The target was a bacterial DUF433 domain-containing protein. Its site spanned helices and loops and mixed nonpolar side chains with polar and charged ones.

Target sequence: MINLSTVAHRDPEILSGAVVFIGTRVPVNSLFDYLEAGESLEEFLRQFPSVQRQQVIEVLEAARESVTTDALAA

Starting binder, a nanobody (VHH): EVQLVESGGGVVQPGGSLRLSCAASGFILRLDYMAWYRQAAGIERELIASIDLGSSINYVDSVKGRFTISRDNSENTMYLQMNSLRAEDTGLYYCARLNPDTDEPDYWGQGTLVTVSS

Predicted complex (target, then binder):
């Protein structure tokens, strides 16, 4: 189980409490939106340079774990 | 490469309408923090309308109810519909992509001129 609290959080003052990468005002949803639009992880990082690559990797790993262990276990 | 190209400016009488376009390339406009600014002669550029990363739209008081920001996801284009135009709306209009962490523009277009006069 990947603990995301070190890479993402909610702050009621940022985008009405959307989940953002810690240290930024960039929503985690923006990463998935870019990937779903066919853009690379590198393009996302170029467009939002305050987001660290490691933060992105950890979010992607948590999503992978959720899909491959938690979601199908149901 | 990020590019923004404004169009749709022109000369219009008071009370008239114009629709400005901002065509974007090098990024996905609908997924970014975007804004319209304007600059009257001898004045700094001022923010007039924005769409943030949460898709919330904000206007300054001087344009509320008269201007509408929107975007067309299939065309990678943002628009500014300007109704009930007044002489004080005269100026150079810019679209911009904003840095979400600073609320300041990272990229600007070339600007499109709007002149409201009789």
């Amino acid at each position: 189980m990947i603990n995301l609290s070190t890479v993402a959080h909610r702050d009621p003052e940022i985008l009405s409490g959307a989940v953002v990468f810690i240290g930024t005002r960039v929503p985690v949803n923006s990463l998935f939106d870019y990937l779903e639009a066919g853009e690379s992880l590198e393009e996302f990082l170029r467009q939002f340079p305050s987001v660290q690559r490691q933060q992105v990797i950890e979010v992607l790993e948590a999503a992978r774990e959720s899909v491959t262990t938690d979601a199908l276990a149901a | 490469e990020v590019q923004l190209v404004e169009s749709g400016g022109g000369v219009v009488q008071p009370g008239g309408s114009l629709r400005l376009s901002c065509a974007a390339s090098g990024f996905i406009l609908r997924l970014d923090y975007m804004a319209w600014y304007r600059q009257a002669a001898g004045i700094e550029r001022e923010l007039i309308a924005s769409i943030d990363l949460g898709s919330s739209i904000n206007y300054v008081d001087s344009v509320k109810g008269r201007f509408t920001i929107s975007r067309d996801n299939s065309e990678n284009t943002m628009y500014l519909q300007m109704n009930s135009l007044r002489a004080e709306d005269t100026g150079l209009y810019y679209c911009a992509r904003l840095n979400p962490d600073t609320d300041e523009p990272d990229y600007w277009g070339q600007g499109t001129l709007v002149t409201v006069s009789s």

All complexes were modeled, so the structures and binding outcomes are predictions rather than measurements. Residues are numbered sequentially along each chain, not by an antibody scheme.

In the starting binder's first complementarity-determining region (CDR1), the Gly26 backbone hydrogen-bonded to target Gln47, Ile28 lay against target Glu39, and Leu31 rested on target Asp33 and Tyr34. In CDR2, Asp52 met target Leu15, and Leu53 covered target Pro27 and Phe48. In CDR3, Arg97 hydrogen-bonded to target Gln47, while Pro100 and Asp101 engaged the loops around target Arg25. Each variant introduced mutations into the best binder so far, termed the template.

The p.Leu53Val/p.Pro100Leu variant showed much poorer predicted binding and could not be placed reliably on the target. In the template, Leu53 and Pro100 both leaned on target Phe48. The shorter valine may have failed to span the nonpolar surface between target Pro27 and Phe48, but its effect was not separated from that of Leu100.

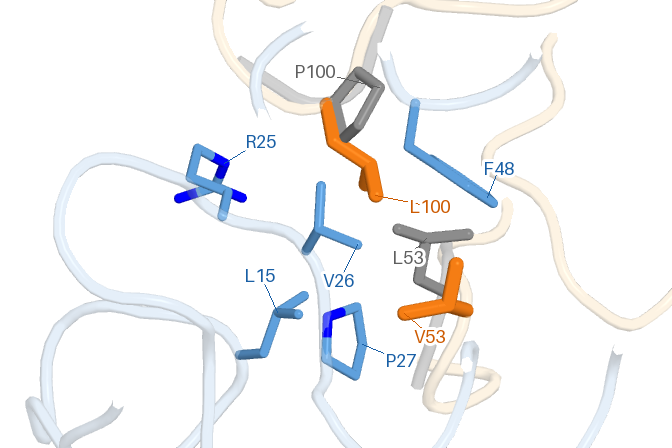
Binder mutations p.Leu53Val and p.Pro100Leu are shown near target Arg25, Pro27 and Phe48, with old side chains gray, new ones orange and target residues blue. These views use one predicted model apiece and draw its polar contacts as dashes; a bond that most other predictions lack is treated as absent in the text.

Combining p.Pro100Gly and p.Asp101Glu was predicted to make the binder much looser than the template. Binder Asp101 had lain against target Thr24 and hydrogen-bonded to target Ser50 and the target Arg25 backbone. No dependable binding geometry emerged for the variant. Glycine adds flexibility and glutamate pushes the carboxylate farther out, so either could have disturbed this network.

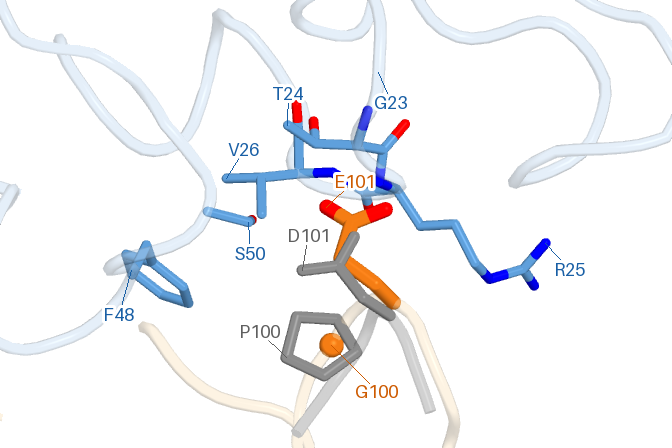
Mutations p.Pro100Gly and p.Asp101Glu are overlaid on the template's pose beside target Thr24, Arg25, Phe48 and Ser50.

The p.Gly26Ala/p.Gly54Pro variant was dropped, as it was computed to bind far worse. Binder Gly26 had bonded through its backbone to target Gln47, and Gly54 had grazed target Leu15. The variant's placement was uncertain. Glycine permits backbone conformations that alanine and especially proline resist, so either loop may have been distorted.

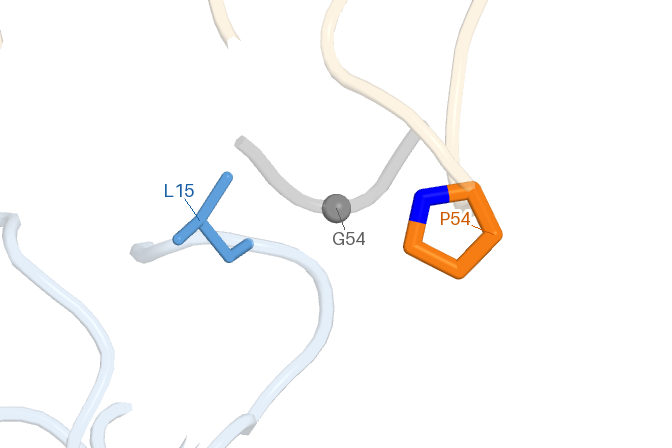
Mutation p.Gly54Pro is overlaid on the template's pose beside target Leu15.

Following p.Leu53Lys, the modeled complex showed impaired binding, with no well-defined arrangement. This single mutation placed a charge where leucine had covered target Pro27 and Phe48. Neither side chain can hydrogen-bond to a lysine amine, which suggested that the patch preferred a nonpolar partner.

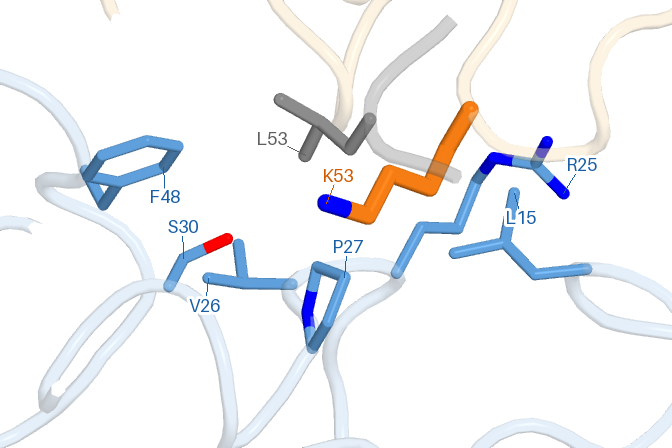
Mutation p.Leu53Lys is shown with target Leu15, Pro27 and Phe48.

The p.Leu31Phe/p.Asp32Leu variant showed poorer predicted binding. Binder Leu31 had rested on target Asp33 and Tyr34, while Asp32 had only skimmed target Tyr34, Gln47 and Phe48. The mutations added nonpolar bulk at adjacent positions, but without a reliable model of the new contacts, neither could be singled out.

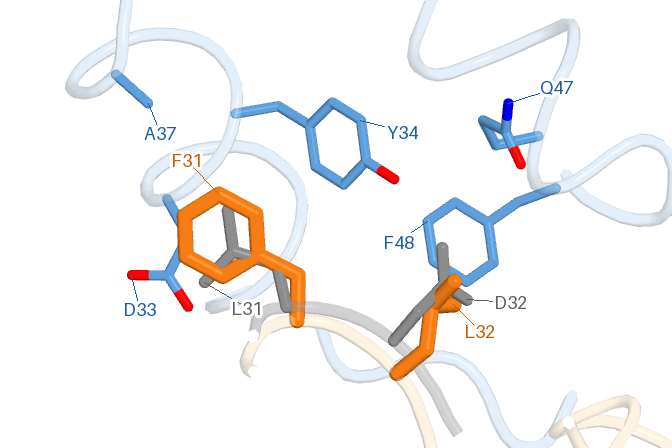
Mutations p.Leu31Phe and p.Asp32Leu are shown with target Asp33, Tyr34, Gln47 and Phe48.

The mutation p.Pro100Ile was predicted to leave the binder neither tighter nor looser, and the template was retained. Isoleucine kept the backbone hydrogen bond to target Arg25 and settled against that residue instead of target Phe48. The proline ring thus appeared dispensable, perhaps because one packing contact replaced another.

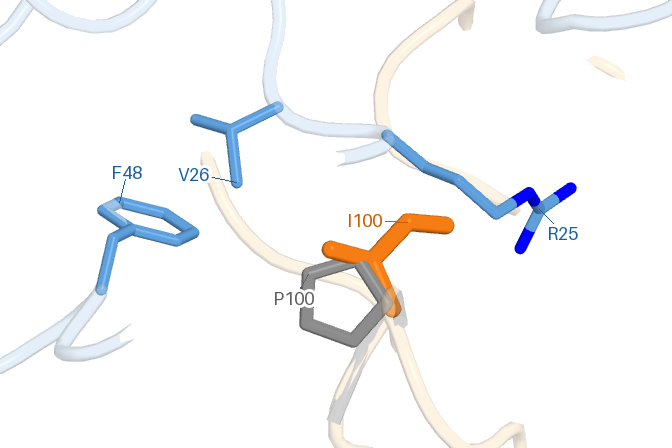
Mutation p.Pro100Ile is shown with target Arg25, Val26 and Phe48.

The p.Gly26Tyr/p.Asp52Tyr variant was discarded for much weaker computed binding. Large aromatic side chains replaced the glycine bonded to target Gln47 and the aspartate adjoining target Leu15. Crowding at either site was plausible, although the new contacts could not be established.

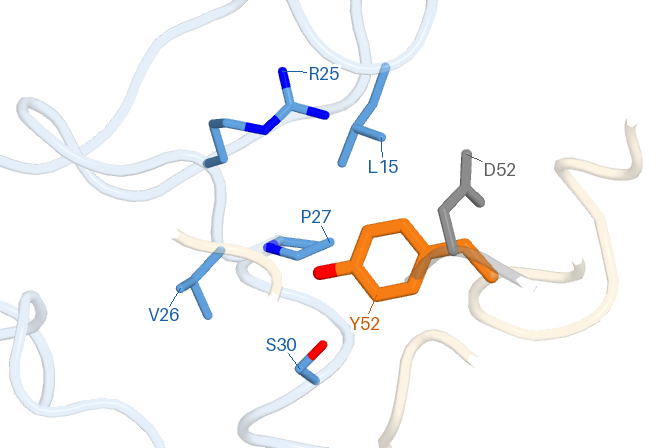
Mutation p.Asp52Tyr is shown with target Leu15, Arg25 and Pro27.

Following p.Ile28Leu and p.Asp101Thr, the modeled complex showed severely impaired binding and no trustworthy orientation. Leucine altered the branching of the side chain that had met target Glu39. Threonine removed the carboxylate from the position that had bonded to target Ser50 and the Arg25 backbone. The latter was the larger chemical change, but it was not tested alone.

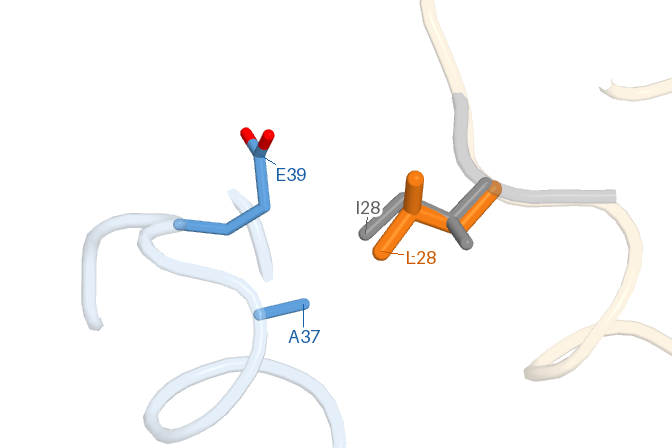
Mutation p.Ile28Leu is overlaid on the template's pose beside target Ala37 and Glu39.

The p.Leu31Phe/p.Gly54Val variant showed much better predicted binding and became the template. Binder Phe31 preserved the contacts with target Asp33 and Tyr34 and extended along the helix to Ala37. Binder Val54 rested against target Leu15, which glycine had scarcely reached. Both probably buried more nonpolar surface, though their shares were unresolved. Since p.Leu31Phe had fared worse alongside p.Asp32Leu, the accompanying mutation evidently mattered.

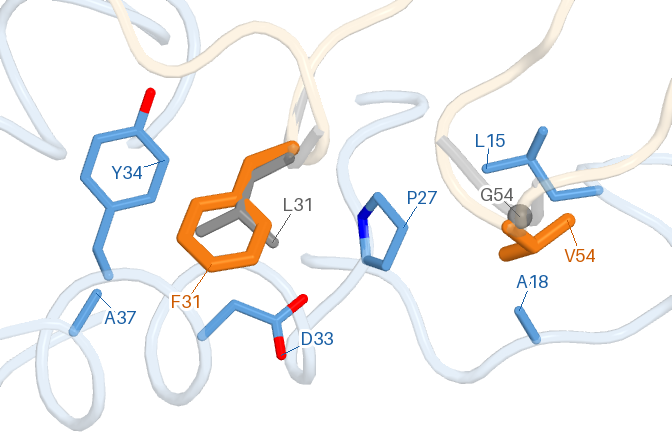
Mutations p.Leu31Phe and p.Gly54Val are shown with target Leu15, Asp33, Tyr34 and Ala37.

The mutation p.Phe31Asn was predicted to make the binder far looser than the new template. Asparagine hydrogen-bonded to target Asp33 but gave up the ring's packing on the helix. Elsewhere, binder Arg30 gained a salt bridge to target Asp33, binder Ile28 shifted from target Glu39 to Ala37, and binder Leu53 exchanged target Phe48 for Leu15. The added polar interactions apparently could not replace broad nonpolar coverage.

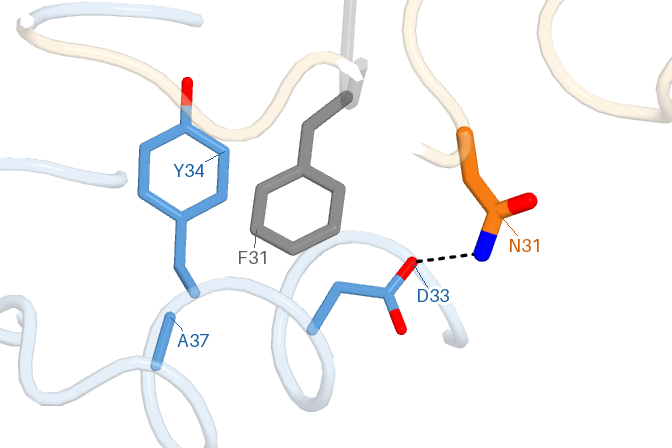
Mutation p.Phe31Asn is shown with target Asp33, Tyr34 and Ala37.

The p.Phe31Asn/p.Arg97Phe variant was rejected, with far worse predicted binding. Binder Asn31 again traded packing for a hydrogen bond to target Asp33, and binder Asp32 gained one to target Tyr34. Binder Phe97, lacking arginine's donor groups, lost the bond to target Gln47 and merely brushed it. Because p.Phe31Asn was very damaging alone, the cost of p.Arg97Phe remained unclear.

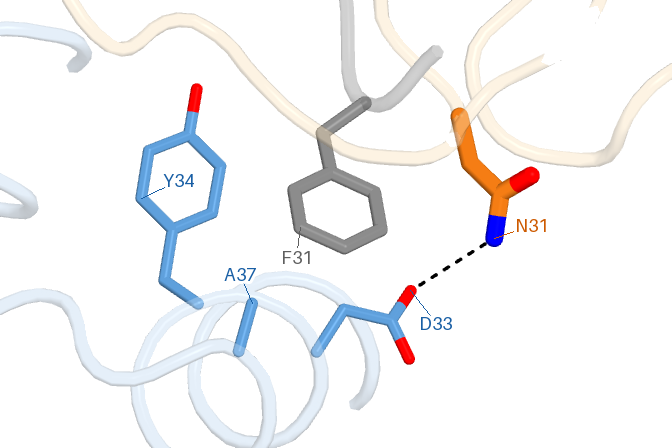
Mutation p.Phe31Asn of the double variant is shown with target Asp33, Tyr34 and Ala37.

Following p.Ser56Thr and p.Asn58Lys, the modeled complex showed improved binding, and both mutations entered the template. They added a methyl group and a positive charge to CDR2. Neither position touched the target consistently before or after, so the contacts did not explain the gain.

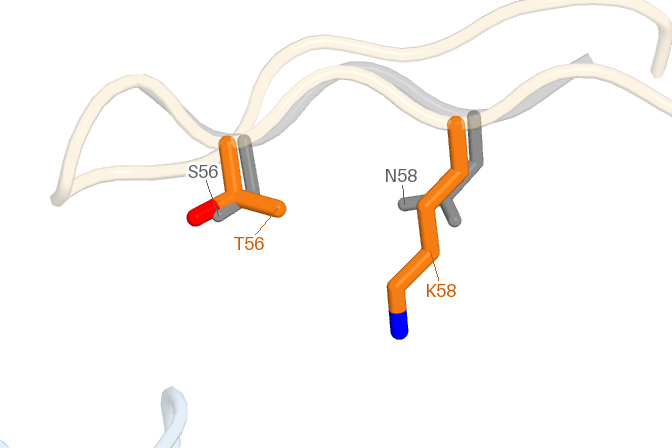
Mutations p.Ser56Thr and p.Asn58Lys are shown, with no target residue near enough to be drawn.

The p.Asp32His variant showed better predicted binding and was carried forward. Aspartate had made only glancing contact with target Tyr34 and Phe48, whereas histidine hydrogen-bonded to target Tyr34 and lay against target Gln47 and Phe48. Its ring offers both a flat surface and polar nitrogens, which probably suited this partly aromatic, partly polar patch. The leucine side chain tried there earlier could not have formed such a bond.

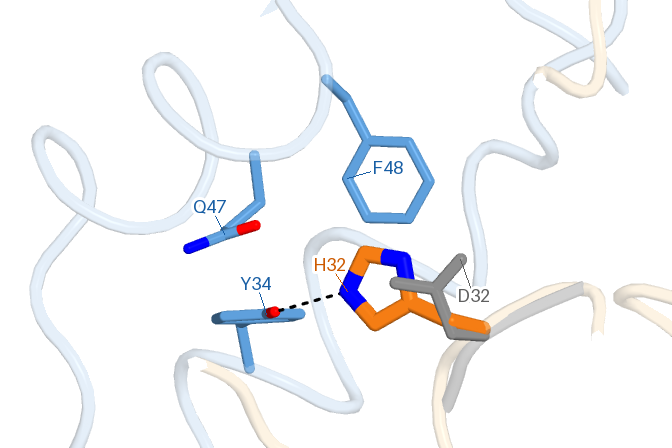
Mutation p.Asp32His is shown with target Tyr34, Gln47 and Phe48.

The mutation p.Arg97Lys left predicted affinity about level with the template and was not adopted. Lysine preserved both the positive charge and the hydrogen bond to target Gln47, suggesting that either long donor side chain could serve.

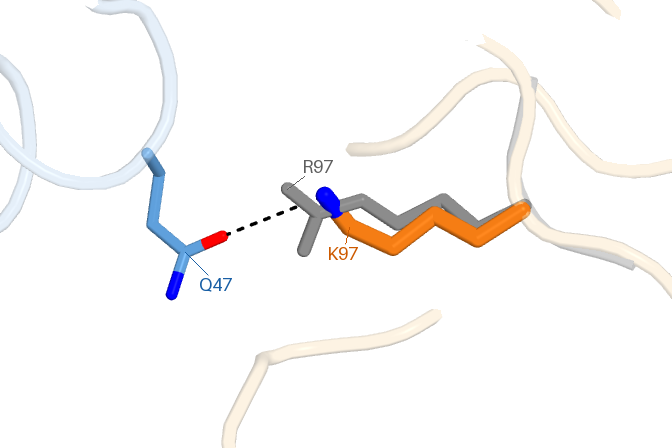
Mutation p.Arg97Lys is shown with target Gln47.

The p.Phe27His/p.Pro100Asp variant was dropped, as it was computed to bind much worse. Binder position 27 stayed marginal to the interface, Asp100 kept proline's contacts with target Arg25 and Phe48, and binder Leu53 gained contact with target Leu15. These contacts did not account for the loss. A charge beside target Phe48 may have been costly, or removing binder Phe27 may have unsettled CDR1.

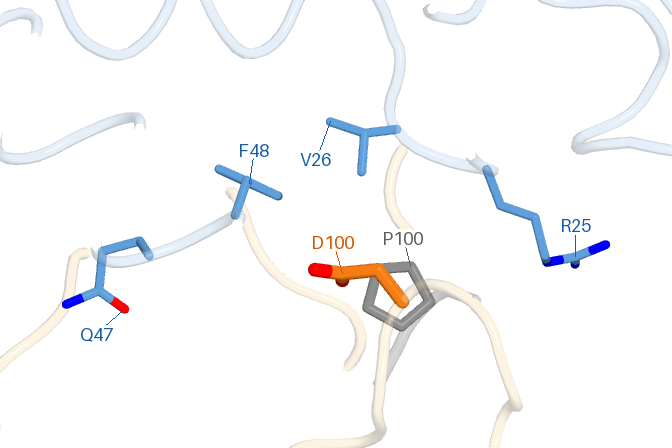
Mutation p.Pro100Asp is shown with target Arg25, Gln47 and Phe48.

Following p.Asp101Tyr and p.Asp103Arg, the modeled complex showed greatly impaired binding. Binder Tyr101 lost the packing on target Thr24 and the hydrogen bonds to target Arg25 and Ser50, only skimming target Gly23 and Arg25. Binder Arg103 pressed against target Arg25, bringing like charges together where aspartate had made slight contact. Lost bonds and repulsion may both have contributed.

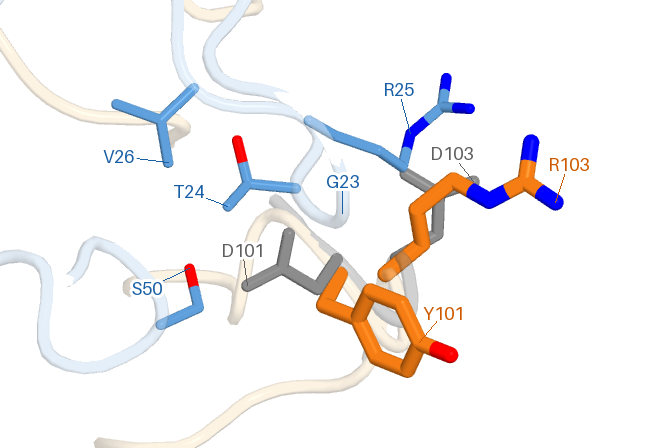
Mutations p.Asp101Tyr and p.Asp103Arg are shown with target Gly23, Thr24, Arg25 and Ser50.

The best design overall carried p.Leu31Phe, p.Asp32His, p.Gly54Val, p.Ser56Thr and p.Asn58Lys. It was predicted to bind far better than the starting nanobody, and its interface was modeled with confidence.

Final sequence: EVQLVESGGGVVQPGGSLRLSCAASGFILRFHYMAWYRQAAGIERELIASIDLVSTIKYVDSVKGRFTISRDNSENTMYLQMNSLRAEDTGLYYCARLNPDTDEPDYWGQGTLVTVSS

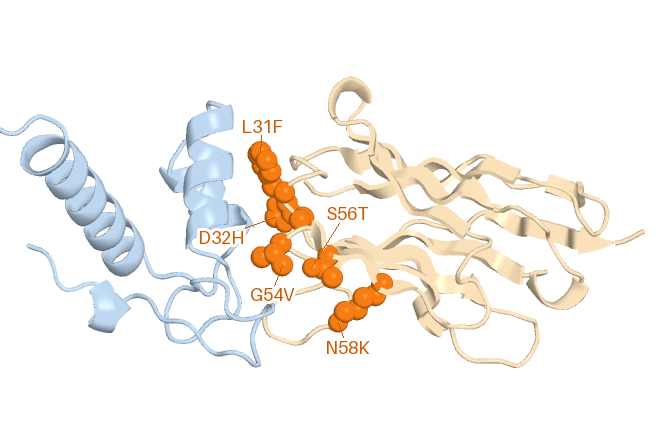
The final complex is shown with the target pale blue, the binder pale orange and the side chains that differ from the start as orange spheres.

Taken together, the predictions favored a binder that covered the target's nonpolar surfaces while keeping its hydrogen bonds. In CDR1, this meant a large nonpolar residue, Phe31, against target Asp33, Tyr34 and Ala37, and a polar ring, His32, at target Tyr34, Gln47 and Phe48. In CDR2, it meant aliphatic side chains, with Leu53 on target Pro27 and Phe48 and Val54 on target Leu15. Binder Thr56 and Lys58 were favored as a pair, for unexplained reasons. In CDR3, position 97 accepted arginine or lysine as a donor to target Gln47, and position 100 accepted proline or isoleucine. Binder Asp101 seemed best retained for its bonds to target Ser50 and the Arg25 backbone.

The predictions disfavored a small polar residue at binder position 31 and a positive charge at 53. Replacing binder Gly26 or Asp101, or introducing leucine at 32, proline at 54, aspartate at 100 or arginine at 103, also accompanied weaker predicted binding, although that evidence came only from paired mutations.